# Refining a nanobody against a bacterial heme-binding protein

Target, a bacterial heme-binding protein: MFDSRWAFSALASFVLATLTAGPLLAQPRGIPTPPPGPTMEQALSALDAARRAADTAGVKLSCAVVDSRGDLIALARMDGARFYTTDVARGKAALSAMFGQPSGNLGPFASSPAFENFNEAAQTPLYPFQGALPITRNGETIGAMGCSGAASQQDEDAVSAALDRF

Starting nanobody, numbered sequentially along the chain: QVQLQESGGGLVQAGGSLRLSCAASGSIFVILIMGWYRQAPGKQRELVAHSSIEGDTYYADSVKGRFTISRDNAKNTVYLQMNSLKPEDTAVYYCNAFEYTSDGRLPRYWGQGTQVTVSS

In silico complex, binder last:
């Protein structure tokens, strides 16, 4: 009744993927495909584009690219950018990815107790300031990019200049 | 520790203006956000305006167009210019700040508050 060869295959090793009972068991189960998101190569290209935009504007920035969960893919600090700009760029990007909006649109949430509790639980501080934009593919948010170090519009302009690299 | 001191509150007739100031002092690393909240008797504290170190600003809808926040980063001071004041603007106004500390924490500080009273 119970085929132990198949049951054990489903339990085996890499296969965590499978098995069960009465019947039956656990069906063909692959490990889920990772969610689509920016690649490291795209992120590095976008960071260089933002650096060039910052150079043209005469400003020094840190910029970060994150996936749709807000987890860091790549970050660069330009020479002369202030030390806090790495954390702020990352936190703007993470917030933008999580909400699927420009980080500048989320300022009203910054003062709510609900946001304070959410931010306290986050892996890194989130920054509801202008300077990050979501990365979209086919209408879905797949990540975000954020910059910090100049006026908030200049931070966002550097991101905007880099979005075609995704 | 950061201390916030408000000033500039008082009594003013409807349609009048006041300018609030808040200076941060003490052991300050970097203050990323400074802003103003208000609380009227029996009401919840509400955001009035805030400003980031990068010049980003927000205003509550009830004050937009009448109030202007500004910030002097070198002096760690935030200002609130309040024009066209109405009786419903009567409240205690609190300065608020978020500091980025040297160990990467983001502690929040409050001033003691300054009373603004708008008479009709």
């Amino acid at each position: 009744m119970f085929d132990s060869r198949w049951a054990f295959s489903a339990l085996a090793s890499f296969v965590l993927a499978t098995l069960t009972a009465g019947p039956l068991l656990a069906q063909p189960r692959g490990i889920p495909t990772p969610p689509p998101g920016p690649t490291m190569e795209q992120a590095l290209s976008a960071l260089d584009a933002a650096r060039r935009a910052a150079d043209t504007a005469g400003v020094k920035l840190s910029c970060a690219v994150v996936d749709s969960r807000g987890d860091l893919i790549a970050l660069a600090r330009m020479d002369g950018a202030r030390f806090y700009t790495t954390d702020v760029a990352r936190g703007k990007a993470a917030l933008s990815a999580m909400f699927g909006q420009p980080s500048g649109n989320l300022g009203p949430f910054a003062s709510s107790p609900a946001f304070e509790n959410f931010n306290e639980a986050a892996q890194t501080p989130l920054y509801p300031f202008q300077g990050a934009l979501p990365i979209t593919r086919n209408g879905e948010t797949i990540g975000a990019m954020g910059c910090s170090g100049a006026a908030s519009q200049q931070d966002e302009d550097a991101v905007s200049a880099a979005l075609d690299r995704f | 520790q950061v201390q916030l001191q408000e000033s500039g509150g008082g009594l003013v007739q409807a349609g009048g203006s006041l300018r609030l100031s808040c200076a941060a002092s003490g052991s300050i690393f970097v203050i990323l956000i400074m802003g103003w909240y208000r609380q009227a008797p029996g009401k919840q504290r509400e955001l009035v305006a805030h400003s980031s170190i990068e010049g980003d600003t927000y205003y509550a809808d009830s004050v937009k167009g009448r109030f202007t926040i500004s910030r002097d980063n070198a002096k760690n001071t935030v200002y609130l210019q309040m024009n066209s004041l109405k009786p419903e603007d009567t409240a205690v106004y609190y300065c608020n700040a978020f500091e980025y500390t040297s160990d990467g924490r983001l502690p929040r500080y409050w001033g003691q508050g300054t009373q603004v009273t708008v008479s009709s």

All structures and outcomes described here were computed rather than measured.

## Round 1

The edits were serine in place of Gly55 and serine in place of Tyr100. The predicted effect was a looser hold on the target than that of the reference, the best design so far and at this point the starting nanobody.

Position 55, in CDR2, made no lasting contact either way. In CDR3, Tyr100 had rested against the target's Phe83, Tyr84 and Asp87 and hydrogen-bonded to Asp87. Serine kept the bond but lost the packing, suggesting that a hydroxyl could not stand in for the ring, although the companion edit may have contributed.

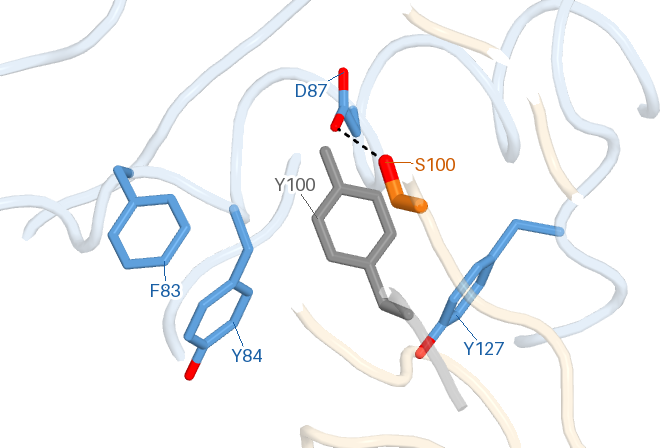
Serine in place of Tyr100 near target Phe83, Tyr84 and Asp87, with the old side chain gray, the new one orange and target residues blue. The close-ups each come from a single predicted structure, whose polar contacts are dashed; the text counts only contacts that most of the models share.

## Round 2

Checked in silico, arginine in place of Ser52 with tyrosine in place of Leu106 looked like a downgrade.

Ser52, in CDR2, had touched target Phe129. Arginine instead formed a salt bridge with target Asp155 and hydrogen bonds to Ala150 and Ser152, but brought its positive charge near Lys92. Tyr106, in CDR3, extended leucine's contact with target Tyr127 to Asp87, Val88 and Pro125. The binder shifted, and its Glu54 lost bonds to target Lys92 and Ser148, which may have outweighed the gains.

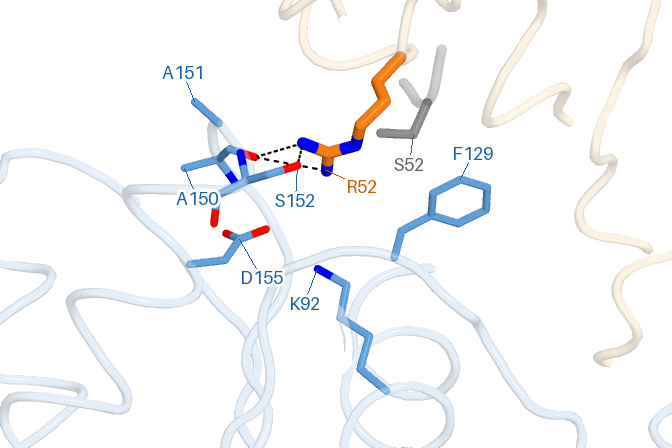
Arginine in place of Ser52, with target Lys92, Phe129, Ser152 and Asp155.

## Round 3

Carrying glutamine in place of Asp56 and isoleucine in place of Tyr58, the binder was predicted to bind about as well as the reference.

Both positions lay in CDR2. Aspartate had only grazed the target, whereas the longer glutamine lay against Phe129 and Gln130 and hydrogen-bonded to the latter's backbone. Isoleucine traded tyrosine's contact with target Pro108 for one with Gly107. The edits either mattered little or offset each other.

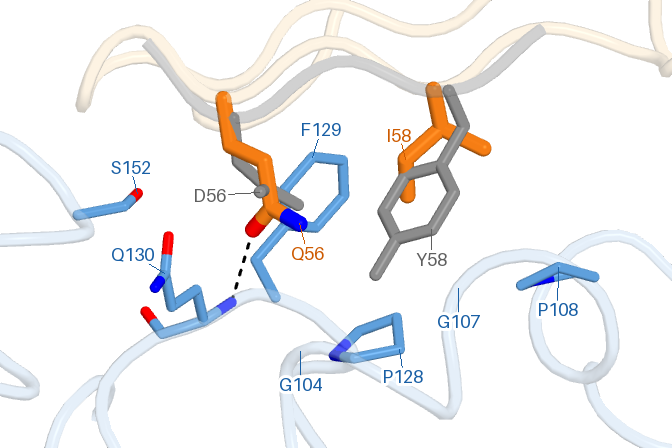
Glutamine in place of Asp56 and isoleucine in place of Tyr58, with target Gly107, Pro108, Phe129 and Gln130.

## Round 4

Introducing lysine in place of Glu54 sharply lowered the predicted affinity.

This CDR2 glutamate had formed a salt bridge with target Lys92 and hydrogen bonds to Ser148 and the backbones of Gly149 and Ser152. With lysine, the binder could not be placed reliably on the target. Charge reversal probably turned attraction to Lys92 into repulsion and removed a hydrogen-bond acceptor. The site evidently preferred an acid despite the nearby target Asp155.

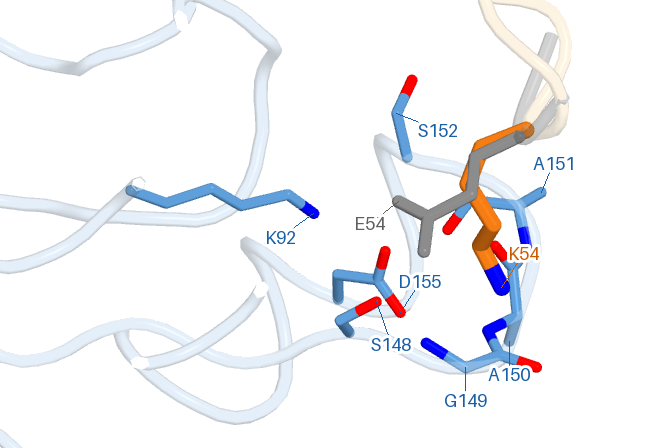
Lysine in place of Glu54, laid onto the earlier design's pose, with target Lys92, Ser148, Gly149 and Asp155.

## Round 5

Leucine in place of Ile53 was predicted to make the binder less potent than the reference.

Both residues packed against target Tyr84 from CDR2, so the contacts did not explain the loss. Isoleucine branches closer to the backbone, and that shape may have suited the ring or the loop better.

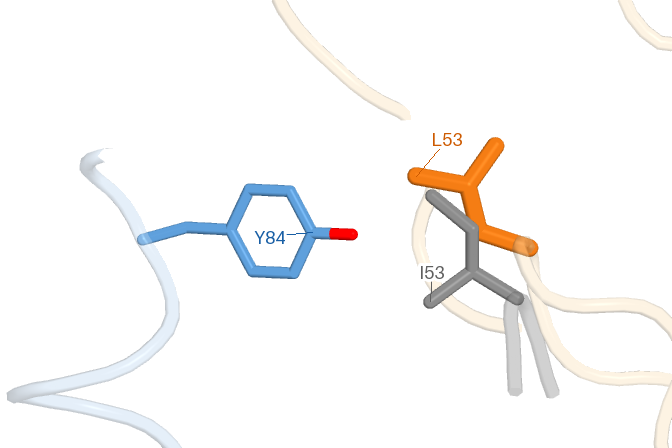
Leucine in place of Ile53, beside target Tyr84.

## Round 6

The edit was threonine in place of Asp56. The predicted hold was neither tighter nor looser.

Threonine merely brushed target Ala151, remaining as peripheral as aspartate had been. The binder settled differently: its Phe98 reached target Tyr127 and Pro128, while its Val30 left Tyr84 and its Ser52 left Phe129. Gains and losses apparently balanced.

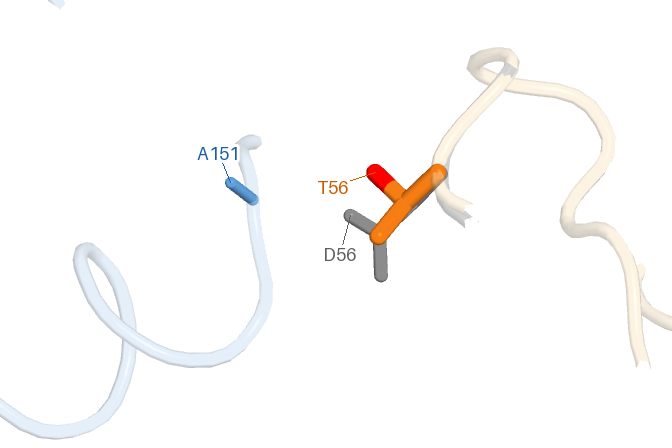
Threonine in place of Asp56 near target Ala151, with the old binder laid onto the new pose.

## Round 7

In simulation, tyrosine in place of His50 made no appreciable difference to binding.

The CDR2 histidine had skimmed target Gly107 and Ala110, and the larger tyrosine packed against Gly107. Glycine offers little surface to bury, which may explain why the closer approach brought no benefit.

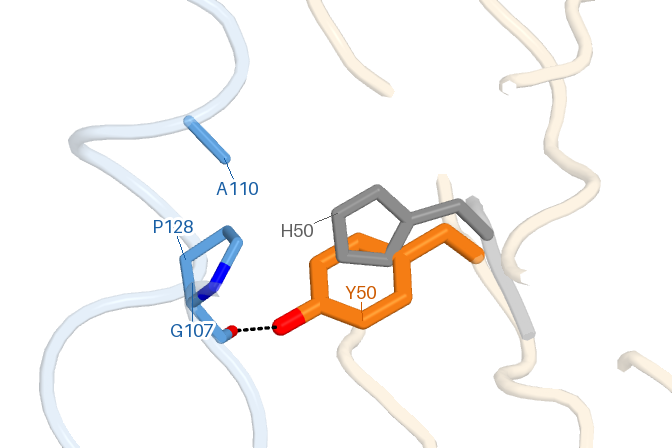
Tyrosine in place of His50, with target Gly107, Ala110 and Pro128.

## Round 8

With serine in place of Phe29, the binder formed a stronger predicted interaction than the reference did.

The CDR1 phenylalanine had packed against target Phe83, which serine scarcely reached. Elsewhere, hydrogen bonds appeared from the binder's framework Tyr37 to target Glu116 and from its Asp56 to target Ser152. Removing the bulky ring may have let the binder seat itself better. This variant became the reference.

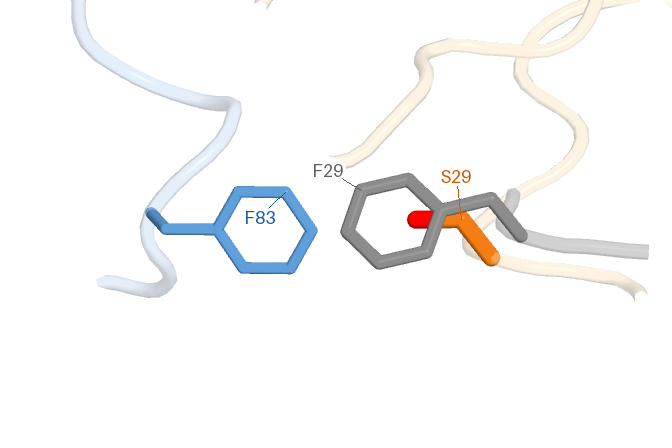
Serine in place of Phe29, beside target Phe83.

## Round 9

Introducing leucine in place of both Asp56 and Tyr58 greatly reduced the computed affinity.

In the new reference, Asp56 hydrogen-bonded to target Ser152 and the Gln130 backbone. Leucine's side chain could form neither bond and kept only the packing on Phe129. Leu58 retained tyrosine's contacts with target Gly107 and Pro108, while the binder's Tyr37 lost its bond to target Glu116. Lost polar contacts were a plausible cause, but neither edit was tested alone.

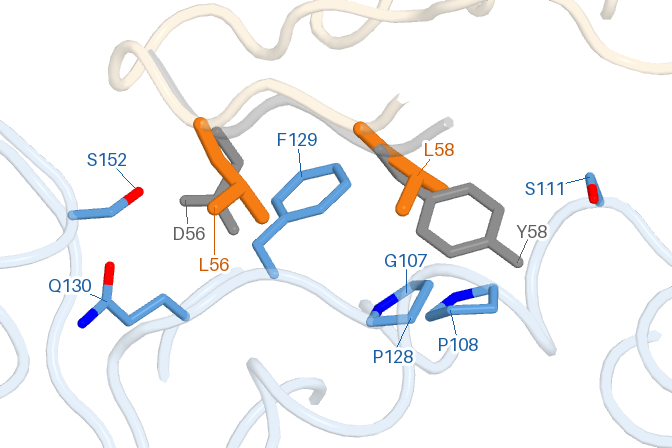
Leucine in place of Asp56 and Tyr58, with target Gly107, Pro108, Phe129, Gln130 and Ser152.

## Round 10

Phenylalanine in place of Leu32, with glutamine in place of Asp56, was predicted to leave the binder far less potent.

Leu32, in CDR1, had nestled against target Tyr84, Val88 and Tyr127. Phenylalanine gave up Tyr84 and reached Phe129. Gln56 bonded to the backbones of target Gly104 and Gln130 but lost Ser152 and Phe129. Its earlier tolerance in round 3 cast suspicion on the larger ring at 32, although the reference had since changed.

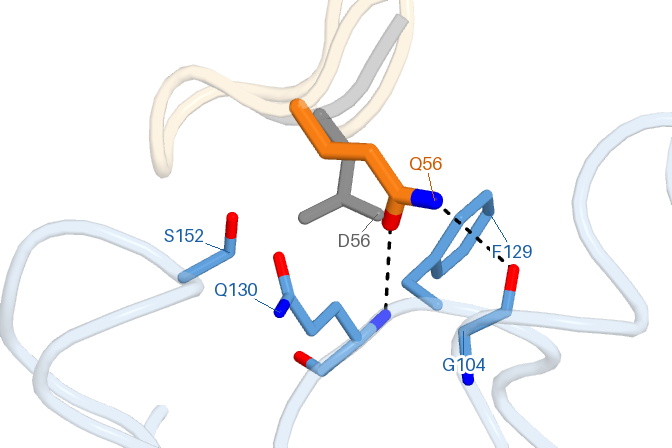
Glutamine in place of Asp56, with target Gly104, Phe129, Gln130 and Ser152.

## Round 11

The edits were methionine in place of Ile53 and tyrosine in place of Arg108. The modelled hold became much looser.

Methionine still touched target Tyr84, as leucine had, but likewise lacked isoleucine's shape. In CDR3, the neutral tyrosine abandoned arginine's salt bridge with target Glu116, and the binder's Tyr37 also lost its bond to that residue. Both edits may have been costly.

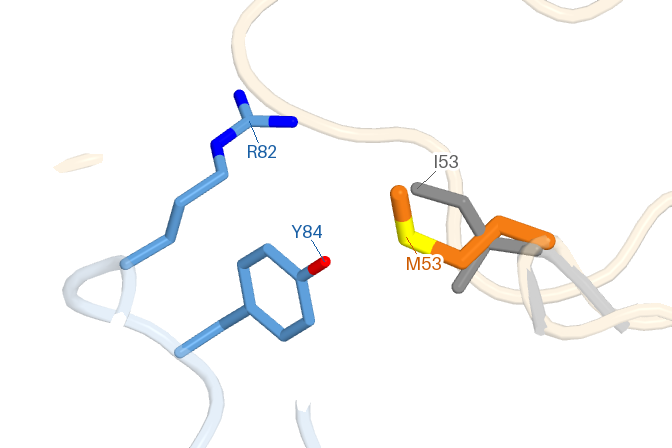
Methionine in place of Ile53, with target Arg82 and Tyr84.

## Round 12

Assessed computationally, arginine in place of Ser52 with isoleucine in place of Leu106 appeared to weaken binding.

Arginine again exchanged target Phe129 for a salt bridge to Asp155, close to the like-charged Lys92, and again the binder shifted. Ile106 added target Val88 and Tyr127 to leucine's contact with Pro125. As the edit shared with round 2, arginine was the likelier cause, though it was never isolated.

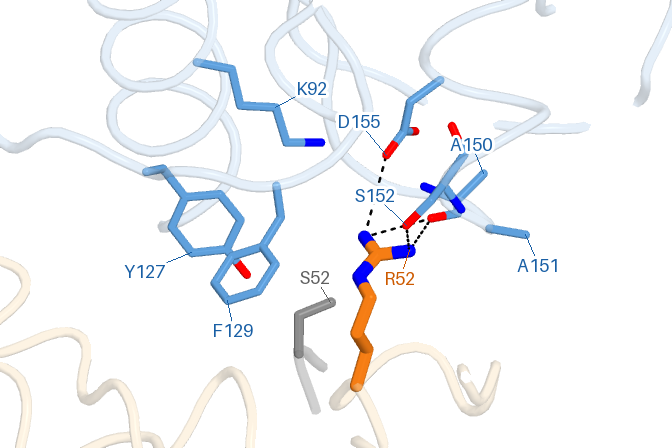
Arginine in place of Ser52, with target Lys92, Phe129, Ser152 and Asp155.

## Round 13

Carrying tryptophan in place of Glu54, the binder had a far weaker predicted interaction than the reference.

The large ring packed against target Tyr84, Gly149 and Ala150, but glutamate's salt bridge and hydrogen bonds vanished. The binder moved, and its Ile53 came away from target Tyr84. Hydrophobic bulk seemed a poor substitute for a carboxylate in this polar site.

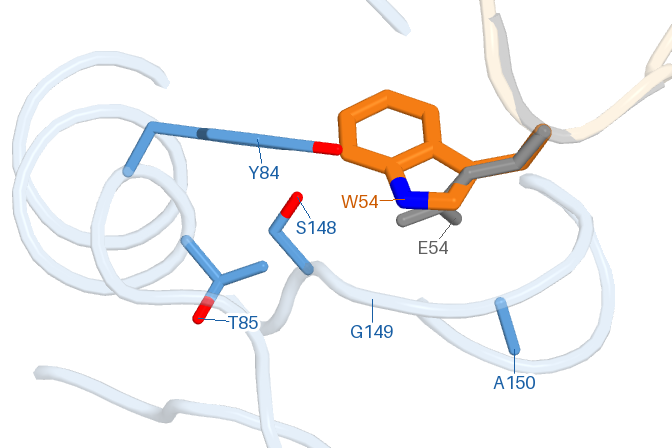
Tryptophan in place of Glu54 near target Tyr84, Gly149 and Ala150, with the old binder laid onto the new pose.

## Round 14

Introducing asparagine in place of Tyr58 and serine in place of Asp103 left the predicted affinity about the same.

Asparagine kept the contact with target Gly107 and dropped Pro108. Position 103, in CDR3, engaged the target in neither form. As in round 3, the ring at 58 appeared dispensable.

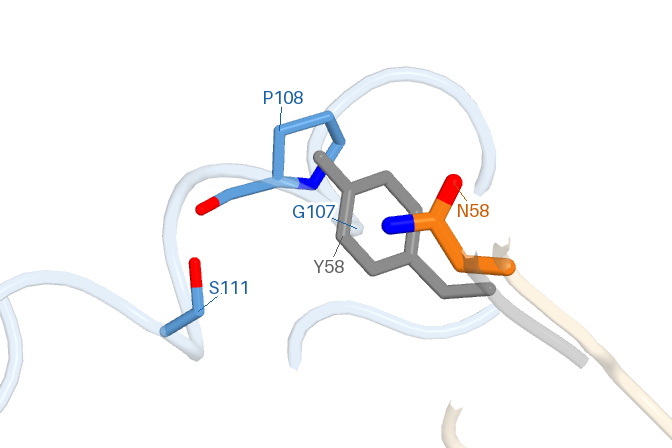
Asparagine in place of Tyr58, with target Gly107, Pro108 and Ser111.

## Round 15

Valine in place of Ile33, together with lysine in place of Phe98, was predicted to make the binder more potent.

The smaller valine preserved the CDR1 contact with target Phe129. In CDR3, Phe98 had made no persistent contact, whereas lysine just reached target Glu116. Attraction between those opposite charges may have helped, but the contacts did not clearly explain the gain, and the binder's Tyr37 even lost its bond to Glu116. Both edits entered the reference.

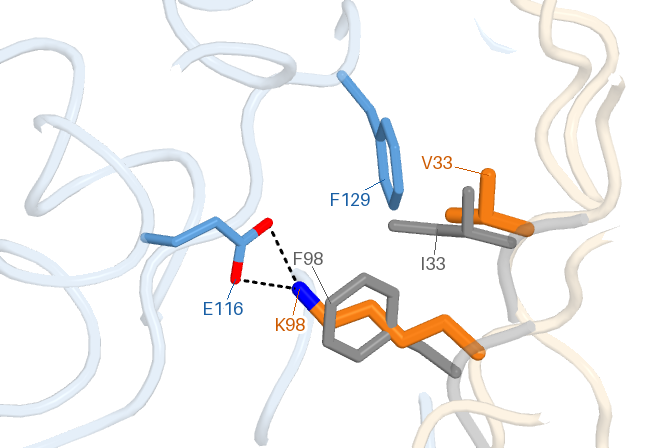
Valine in place of Ile33 and lysine in place of Phe98, with target Glu116 and Phe129.

## Round 16

The edit was lysine in place of Glu54, now on the updated reference. The predicted hold was far looser.

Glutamate had retained its bonds to target Lys92, Ser148, Gly149 and Ser152, and lysine once more left no dependable binding arrangement. The intervening edits had apparently not relieved the need for this acid.

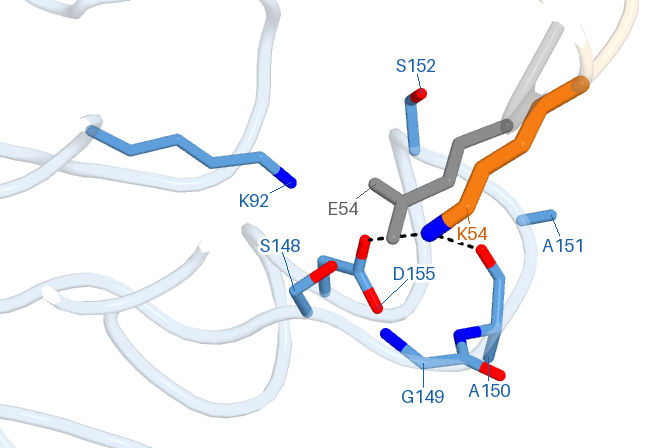
Lysine in place of Glu54, with target Lys92, Ser148, Gly149 and Asp155.

## Round 17

Checked in silico, phenylalanine in place of Leu106 with glutamate in place of Pro107 looked like an upgrade.

Phenylalanine kept leucine's packing on target Pro125 and Tyr127 and extended it to Asp87. The binder's position 107 stayed out of contact, although replacing proline could have loosened CDR3. The binder's Val33 also gained target Tyr127, its His50 gained Phe129, and its Tyr37 recovered the bond to Glu116. Fuller packing plausibly helped, but the credit belonged to the pair, and both edits were kept.

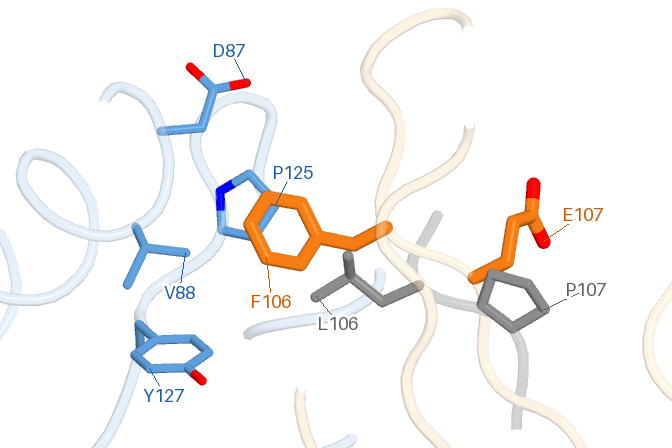
Phenylalanine in place of Leu106, with target Asp87, Val88, Pro125 and Tyr127.

## What the predictions favored

The best design came from round 17 and carried Ser29, Val33, Lys98, Phe106 and Glu107. It was predicted to bind far better than the starting nanobody, with a confidently modelled interface.

Final sequence: QVQLQESGGGLVQAGGSLRLSCAASGSISVILVMGWYRQAPGKQRELVAHSSIEGDTYYADSVKGRFTISRDNAKNTVYLQMNSLKPEDTAVYYCNAKEYTSDGRFERYWGQGTQVTVSS

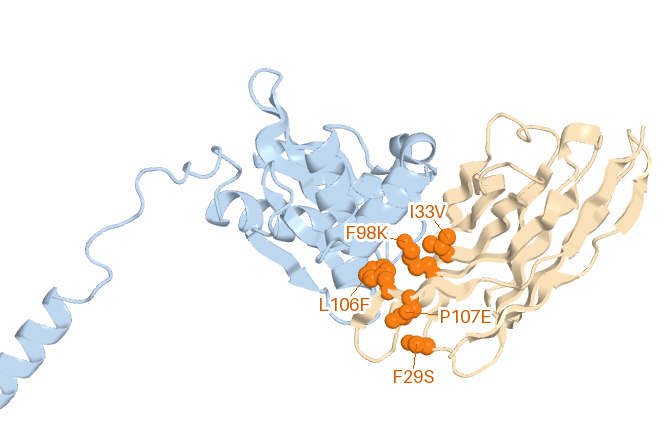
The final complex, with the target pale blue, the binder pale orange and side chains that differ from the start as orange spheres.

The predictions most clearly favored glutamate at binder position 54, paired with target Lys92 and hydrogen-bonded around Ser148 to Ser152. A small neighbor at 52 and the polar Asp56 accompanied it.

The target's Phe83, Tyr84, Val88, Tyr127 and Phe129 formed a surface that suited closely fitted nonpolar side chains: the binder's Val30, Leu32, Val33 and Ile53, with rings at 100 and 106. Serine was preferred to phenylalanine at 29. The target's acidic Glu116 and Glu120 were met by the binder's Arg108, with its Tyr37 also bonding to Glu116. Binder positions 50, 58 and 103 tolerated some substitution.

The predictions argued against lysine or tryptophan at 54 and leucine at 53. On the weaker evidence of paired edits, they also disfavored arginine at 52, phenylalanine at 32, methionine at 53, leucines at both 56 and 58, and removal of Tyr100 or Arg108.